The target is a bacterial aspartate dehydrogenase, or possibly one domain of it: MLNATSPSTEKRGADMFGRKKKTEEPRFPYDPAVHEPVIRSSICTGEKVAGFRDRNGGTLHEIVMIRDYSVYQKFLQTYGLKEEDVKTIY

The starting binder is a nanobody: EVQLVESGGGLVEAGGSLRLSCVASGLTYPLVSMAWFRQVPGQEREFVSHIRWSGGSTYYADSVKGRFTISRDNAKNAMYLQMNELKPDDTAVYYCAAAELISPGSPGGGARLFWGQGTQVTVSS

Backbone model:
Amino acid sequence: MLNATSPSTEKRGADMFGRKKKTEEPRFPYDPAVHEPVIRSSICTGEKVAGFRDRNGGTLHEIVMIRDYSVYQKFLQTYGLKEEDVKTIY
Amino acid sequence: EVQLVESGGGLVEAGGSLRLSCVASGLTYPLVSMAWFRQVPGQEREFVSHIRWSGGSTYYADSVKGRFTISRDNAKNAMYLQMNELKPDDTAVYYCAAAELISPGSPGGGARLFWGQGTQVTVSS
């Protein structure tokens, strides 16, 4: 089950005040047929960035700096990925 | 579970044409997209073309743009690749790939990639 958020647009006759939900920032439109999930690891700095690399042309779309394992786990959960799906590149 | 069956490969002279087909079956959830890849022995699979299932937007690798045309038939869950002006460099095993939603409402691309077994295309000079 993937429903992490209850319907926060609780508009109904009993709810007398309008409540606008902020427009969610768009997530990267991941499509596994054309995007390869990757971690880019900088040899020089040791920094790691999780993202997606185009299978056509190799353009890298950086999503999040991995500061600790919990950030990486959130990235995986957000995109429905397993650790084995993610390739490290340099 | 999704199964992909490619067909239409074969031997053709340079400058000739072939049409590949791929039929998807066993879908539980909607397709997100389908794609063609190709592979020469000893090399990694190379992206060829992609079509989004909703809306039908298409993408092509530069090496095939203008010569290959991807299309789909939503009613049959089928994808096609019309390959014109074939060159010996197009010789490869061509693989169908499909991205199926893992479940409705999955955030951010809960989709899984499936592969066919491939069909050989050989272009003689």
């Amino acid at each position: 089950m993937l429903n992490a958020t209850s319907p926060s647009t609780e508009k109904r006759g009993a709810d007398m005040f309008g409540r606008k939900k902020k427009t969610e920032e768009p997530r990267f439109p991941y499509d596994p047929a054309v995007h390869e999930p990757v971690i880019r690891s900088s040899i020089c700095t040791g920094e790691k960035v999780a993202g997606f690399r185009d299978r056509n042309g190799g353009t890298l779309h950086e999503i999040v700096m991995i500061r600790d394992y919990s950030v990486y786990q959130k990235f995986l959960q957000t995109y429905g990925l397993k650790e084995e799906d993610v390739k490290t590149i340099y | 579970e999704v199964q992909l069956v490619e067909s239409g490969g074969g031997l053709v002279e340079a400058g000739g044409s072939l049409r590949l087909s791929c039929v998807a079956s066993g879908l539980t959830y909607p397709l997100v997209s389908m794609a063609w890849f190709r592979q020469v022995p000893g090399q990694e699979r190379e992206f060829v073309s992609h079509i989004r299932w909703s809306g039908g937007s298409t993408y092509y690798a530069d090496s095939v743009k203008g010569r290959f045309t991807i299309s789909r038939d939503n009613a049959k869950n089928a994808m096609y690749l019309q390959m014109n002006e074939l060159k010996p460099d197009d010789t490869a095993v061509y693989y169908c790939a499909a991205a199926e939603l893992i479940s409705p409402g999955s955030p951010g691309g809960g989709a899984r990639l499936f592969w066919g077994q491939g069909t050989q295309v050989t272009v003689s000079s």

The site is mostly loops, spanning target Y30–V34, R55–N56 and G80–K82, plus helical Y79. Initially, binder S33 and H50 hydrogen-bond to target D31, binder A99, A111 and L113 surround target P32, and the binder's framework meets target R55 and N56. Numbering is sequential along each chain.

Every structure and outcome here comes from computation rather than experiment. Each mutant is built from and compared with the reference, the best binder so far.

## Mutant 1

Say we engineer S54D/A99S into the binder. Gain, loss, or no real change in binding? No real change is predicted, so the reference stays. In CDR3, residue 99 trades packing against target P32 for a hydrogen bond to target D31, perhaps an even exchange. CDR2 residue 54 has no lasting contact either way.

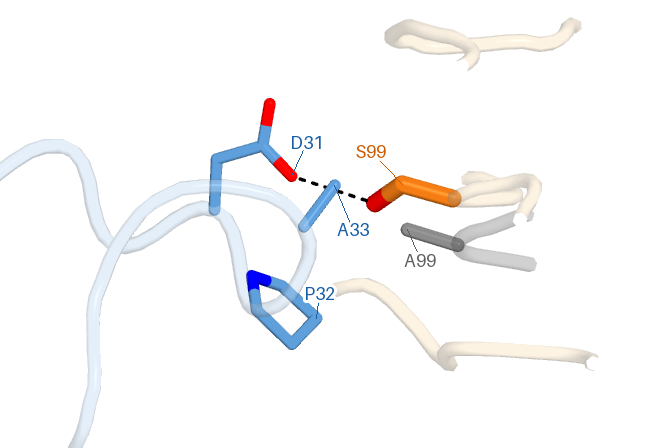
A99S is shown with the old side chain gray, the new one orange, and target D31, P32 and A33 blue. Throughout, dashed lines are the polar contacts of just the one model drawn; the text counts only contacts that most of the models share.

## Mutant 2

How does V32I/S54D/A111P change affinity for the target? It probably raises it, by prediction, and this becomes the reference. In CDR1, isoleucine rests against target D31, which valine only grazes. In CDR3, proline keeps alanine's contact with target P32 and adds target Y30. Binder D54 makes no steady contact, so fuller packing is the likely explanation.

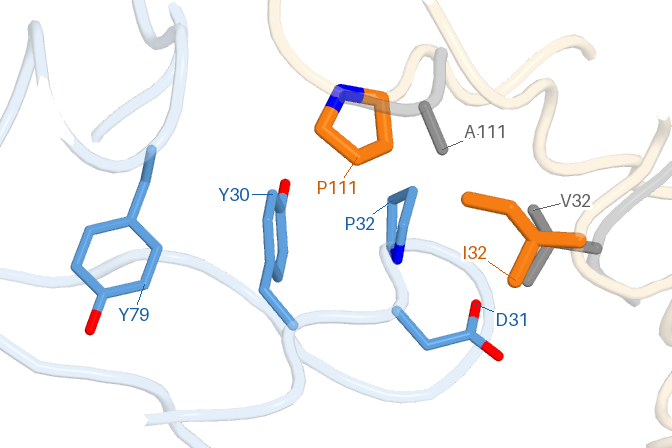
A111P and V32I appear with target Y30, D31, P32 and Y79.

## Mutant 3

Does G109H/G110Q/R112L disrupt association with the target? Yes, predicted association is severely disrupted, with no reliable placement of the binder. In the reference's CDR3, G110 shares a backbone hydrogen bond with target G80, while G109 and R112 brush target G80 and P32, respectively. Adding side chains to the glycines may prevent this close approach.

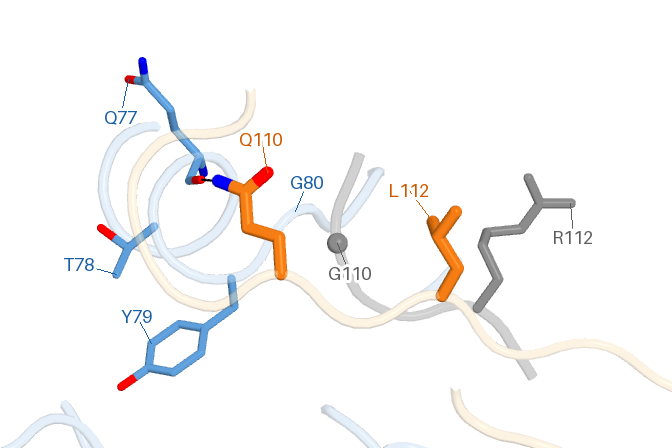
G110Q and R112L appear with target Q77 through G80.

## Mutant 4

Is this binder improved by A99S/L101R? It appears not; modelled binding hardly changes, and neither mutation is kept. Binder S99 retains alanine's contact with target P32 and hydrogen-bonds to target D31, but that bond may only repay the cost of displacing water. CDR3 residue 101 has no steady contact before or after.

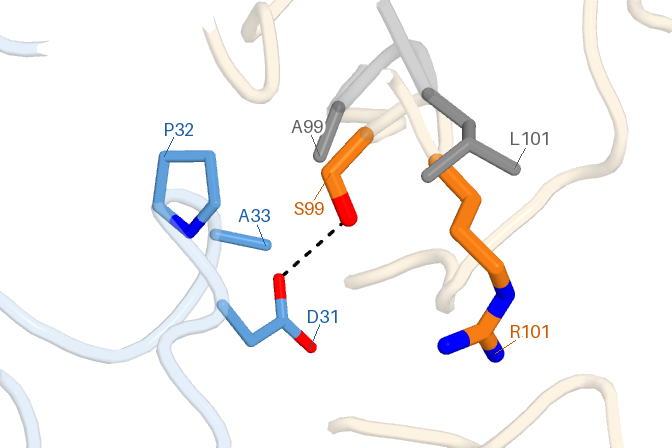
A99S and L101R appear with target D31, P32 and A33.

## Mutant 5

Is A99S/I102G worth pursuing for binding? Yes, it is predicted to bind better and becomes the reference. Binder S99 again adds its bond to target D31, and binder G109 gains a backbone hydrogen bond with target G80. Residue 102 has no steady contact in either form, but since the earlier A99S mutants are neutral, glycine may help by letting CDR3 settle differently.

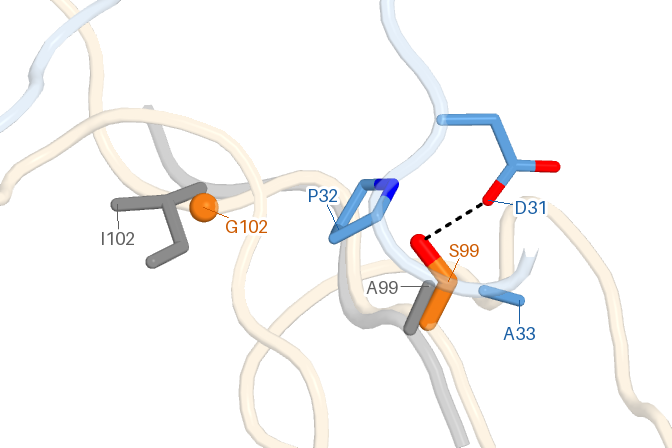
A99S and I102G appear with target D31, P32 and A33.

## Mutant 6

Say we introduce S99L/G108S/G110S. Gain, loss, or no real change? A large predicted loss, leaving no credible complex. In the reference, S99 bonds to target D31, and both glycines bond to the backbone of target G80. Leucine lacks the hydroxyl, and serines may resist the loop's shape.

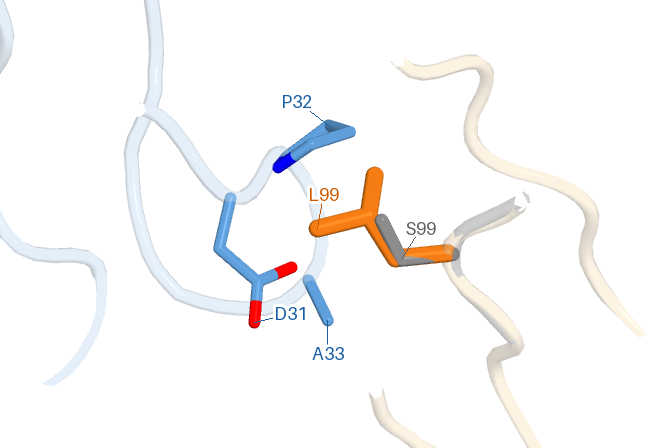
S99L is laid onto the reference pose beside target D31, P32 and A33.

## Mutant 7

How does S33Y/A35P/S99A change affinity? Predicted affinity falls sharply, and the binder's position becomes uncertain. Both replaced serines hydrogen-bond to target D31, while binder A35 skims target A33. Earlier designs tolerate A99, so crowding by tyrosine or backbone distortion by proline in CDR1 seems the likelier cause.

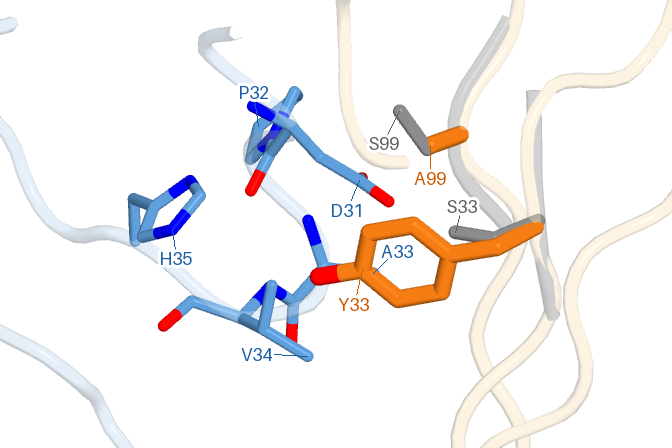
S33Y and S99A are laid onto the reference pose beside target D31 through H35.

## Mutant 8

Does G110M/P111S disrupt association? Yes, badly, in the prediction. Binder residues 109 and 110 lose their backbone bonds to target G80, and methionine only brushes target Y30 and Y79. Serine grazes target Y30 and P32, where proline sits snugly. New framework contacts, from F47 to target R55 and Y60 to target N56, do not compensate.

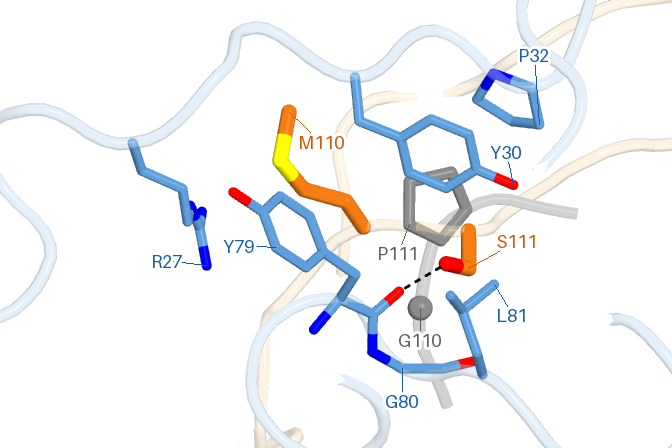
G110M and P111S appear with target residues including Y30, P32, Y79 and G80.

## Mutant 9

Is the binder improved by S99G/S106K? Apparently not; computed binding is about the same, and the reference stays. Glycine gives up the bond to target D31 and only skims target P32 and A33. Binder G109 loses its bond to target G80, and binder residue 106 still has no steady partner. Both lost bonds seem dispensable.

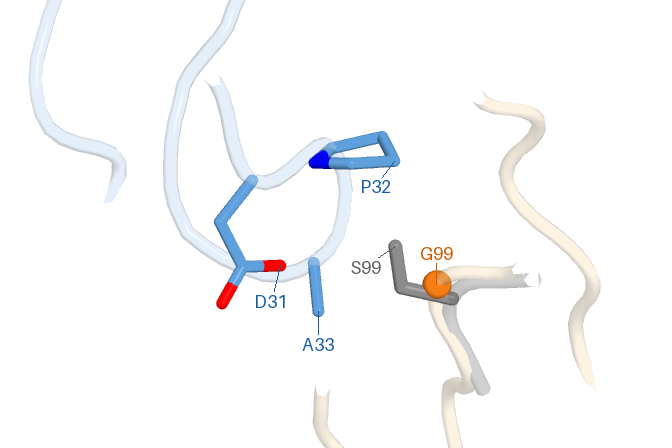
S99G appears with target D31, P32 and A33.

## Mutant 10

Is R52S/P107V/G108P worth pursuing? No, it is expected to bind worse. CDR2 loses the salt bridge from R52 to target D31, and binder residue 107 its faint contact with target K82. Binder P108 leans on K82, but residues 108 and 109 no longer bond to target G80. Proline's lack of a backbone NH and the lost charge could both matter.

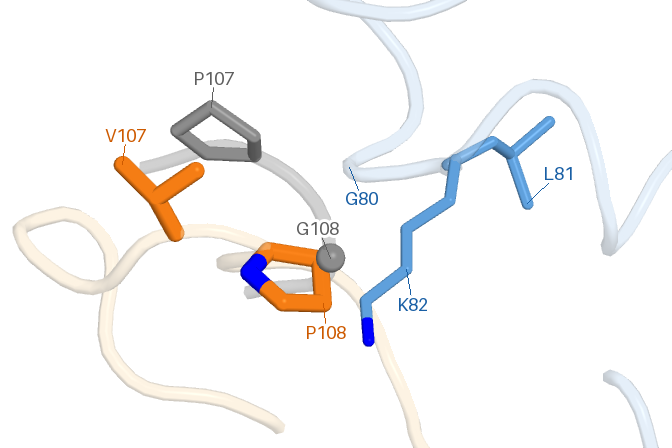
G108P and P107V appear with target G80, L81 and K82.

## Mutant 11

Say we make I32P/G108D/P111A. Gain, loss, or no real change? A large computed loss, with no dependable binding geometry. The mutations remove binder I32 from against target D31 and binder P111 from against target Y30 and P32. They also put a charge where G108 bonds to target G80. Any of these could contribute.

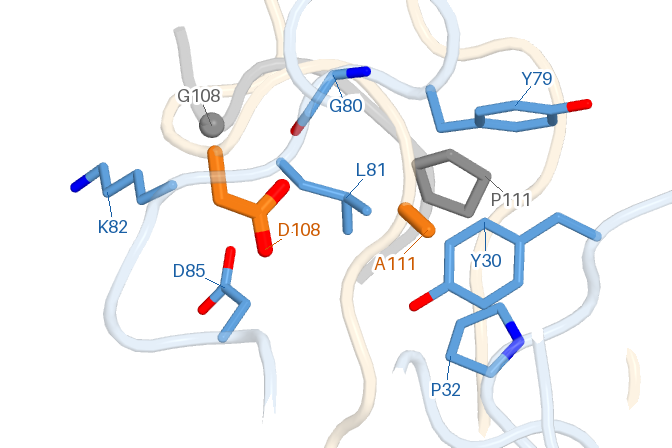
P111A and G108D are laid onto the reference pose beside target residues including Y30, P32, G80 and K82.

## Mutant 12

How does S99H/G109Y change affinity? It probably lowers it greatly, according to the prediction, which cannot place the binder reliably. Rings replace a serine bonded to target D31 and a glycine bonded to target G80, and there may be too little room at either position.

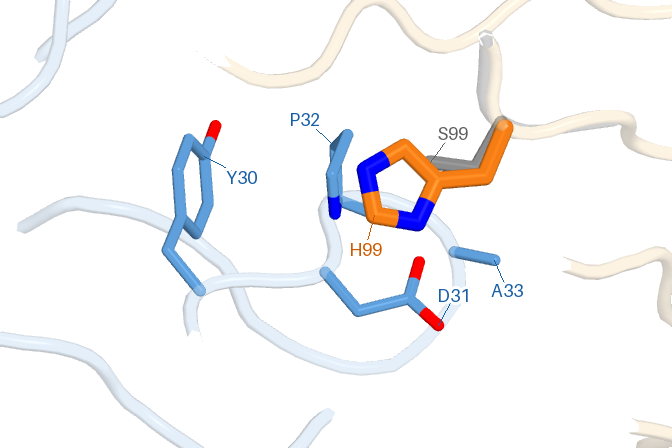
S99H is laid onto the reference pose beside target Y30 through A33.

## Mutant 13

Does I32H/S99M/G109R disrupt association? Yes, modelled association is far weaker, and no convincing arrangement emerges. Binder I32 and S99 both meet target D31 in the reference, and G109 bonds to target G80. Methionine cannot replace serine's hydrogen bond, and the new side chains may crowd both patches.

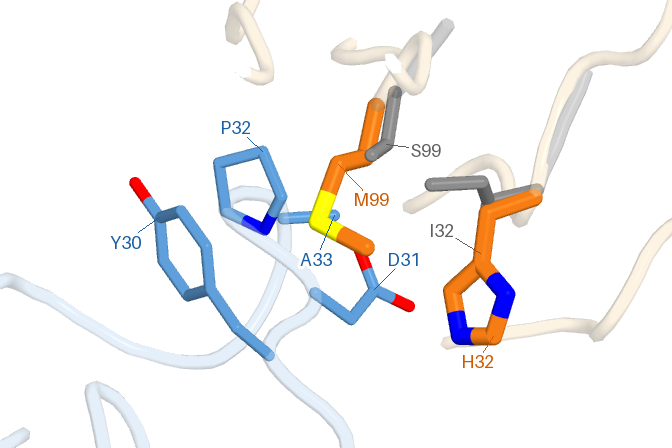
S99M and I32H are laid onto the reference pose beside target Y30 through A33.

## Mutant 14

Is the binder improved by P30G/L101R/S103G? It appears so; predicted binding strengthens, making this the reference. None of these binder positions steadily contacts the target before or after, and G109 loses its bond to target G80. The contacts do not explain the gain, though the glycines might relax CDR1 and CDR3.

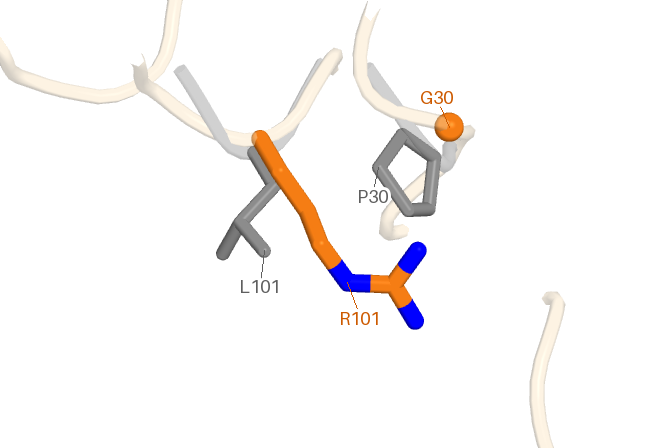
L101R and P30G are shown, with no target residue near enough to draw.

## Mutant 15

Is S99Y/G110V/L113H worth pursuing? No, it is predicted to bind far worse, with no trustworthy pose. Tyrosine adds bulk where S99 bonds to target D31, and branched valine may hinder the backbone bond to target G80. Polar histidine replaces the CDR3 leucine that covers nonpolar target P32 and A33.

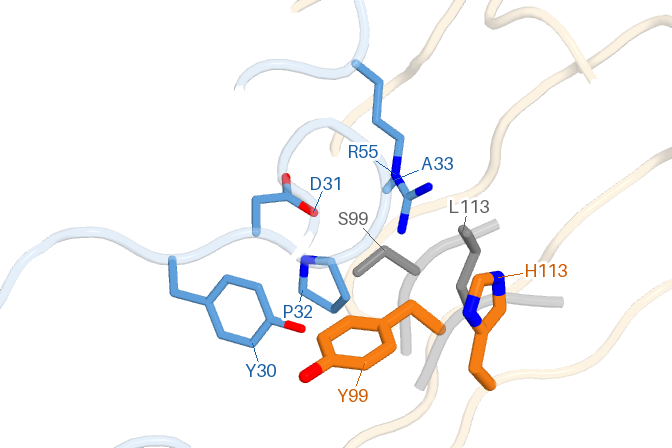
S99Y and L113H appear with target Y30 through A33 and R55.

## Mutant 16

Say we engineer in R52F/S99L/G108S. Gain, loss, or no real change? A large predicted loss, leaving the complex unresolved. In this reference, R52 only grazes target D31, and G108 only skims target G80 through K82. Binder S99 sits closely against target D31 and P32, so leucine's bulk is a plausible, unproven cause.

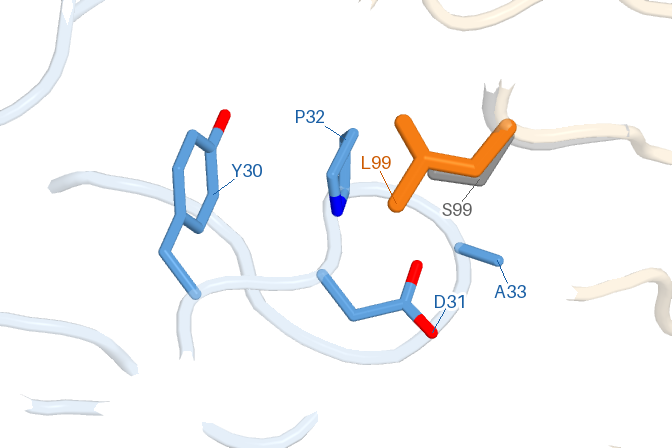
S99L is laid onto the reference pose beside target Y30 through A33.

## What the target favors

The best design overall is mutant 14: EVQLVESGGGLVEAGGSLRLSCVASGLTYGLISMAWFRQVPGQEREFVSHIRWDGGSTYYADSVKGRFTISRDNAKNAMYLQMNELKPDDTAVYYCAASERGGPGSPGGGPRLFWGQGTQVTVSS

It carries P30G/V32I/S54D/A99S/L101R/I102G/S103G/A111P and is predicted to bind far better than the starting nanobody, with moderate confidence in the interface.

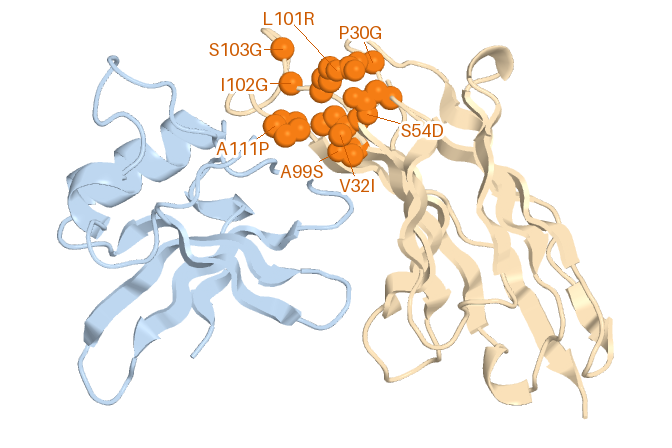
The final complex shows the target in pale blue, the binder in pale orange, and side chains changed from the start as orange spheres.

The predictions favor a binder that surrounds target D31 with hydrogen-bonding side chains, here S33, H50 and the more dispensable S99, with binder I32 packed alongside. They favor nonpolar cover for target Y30, P32 and A33, supplied by binder P111 and L113. Framework aromatics F37 and F47 rest against target R55 and N56, while binder G110 bonds to the backbone of target G80.

The predictions also favor glycine, alanine or serine at binder position 99, and glycines at 108–110. They argue against larger residues at those positions and against giving up binder S33, R52, P111 or L113. These are inferences from combined mutations: every bulky residue at 99, for example, comes with the loss of one of those glycines.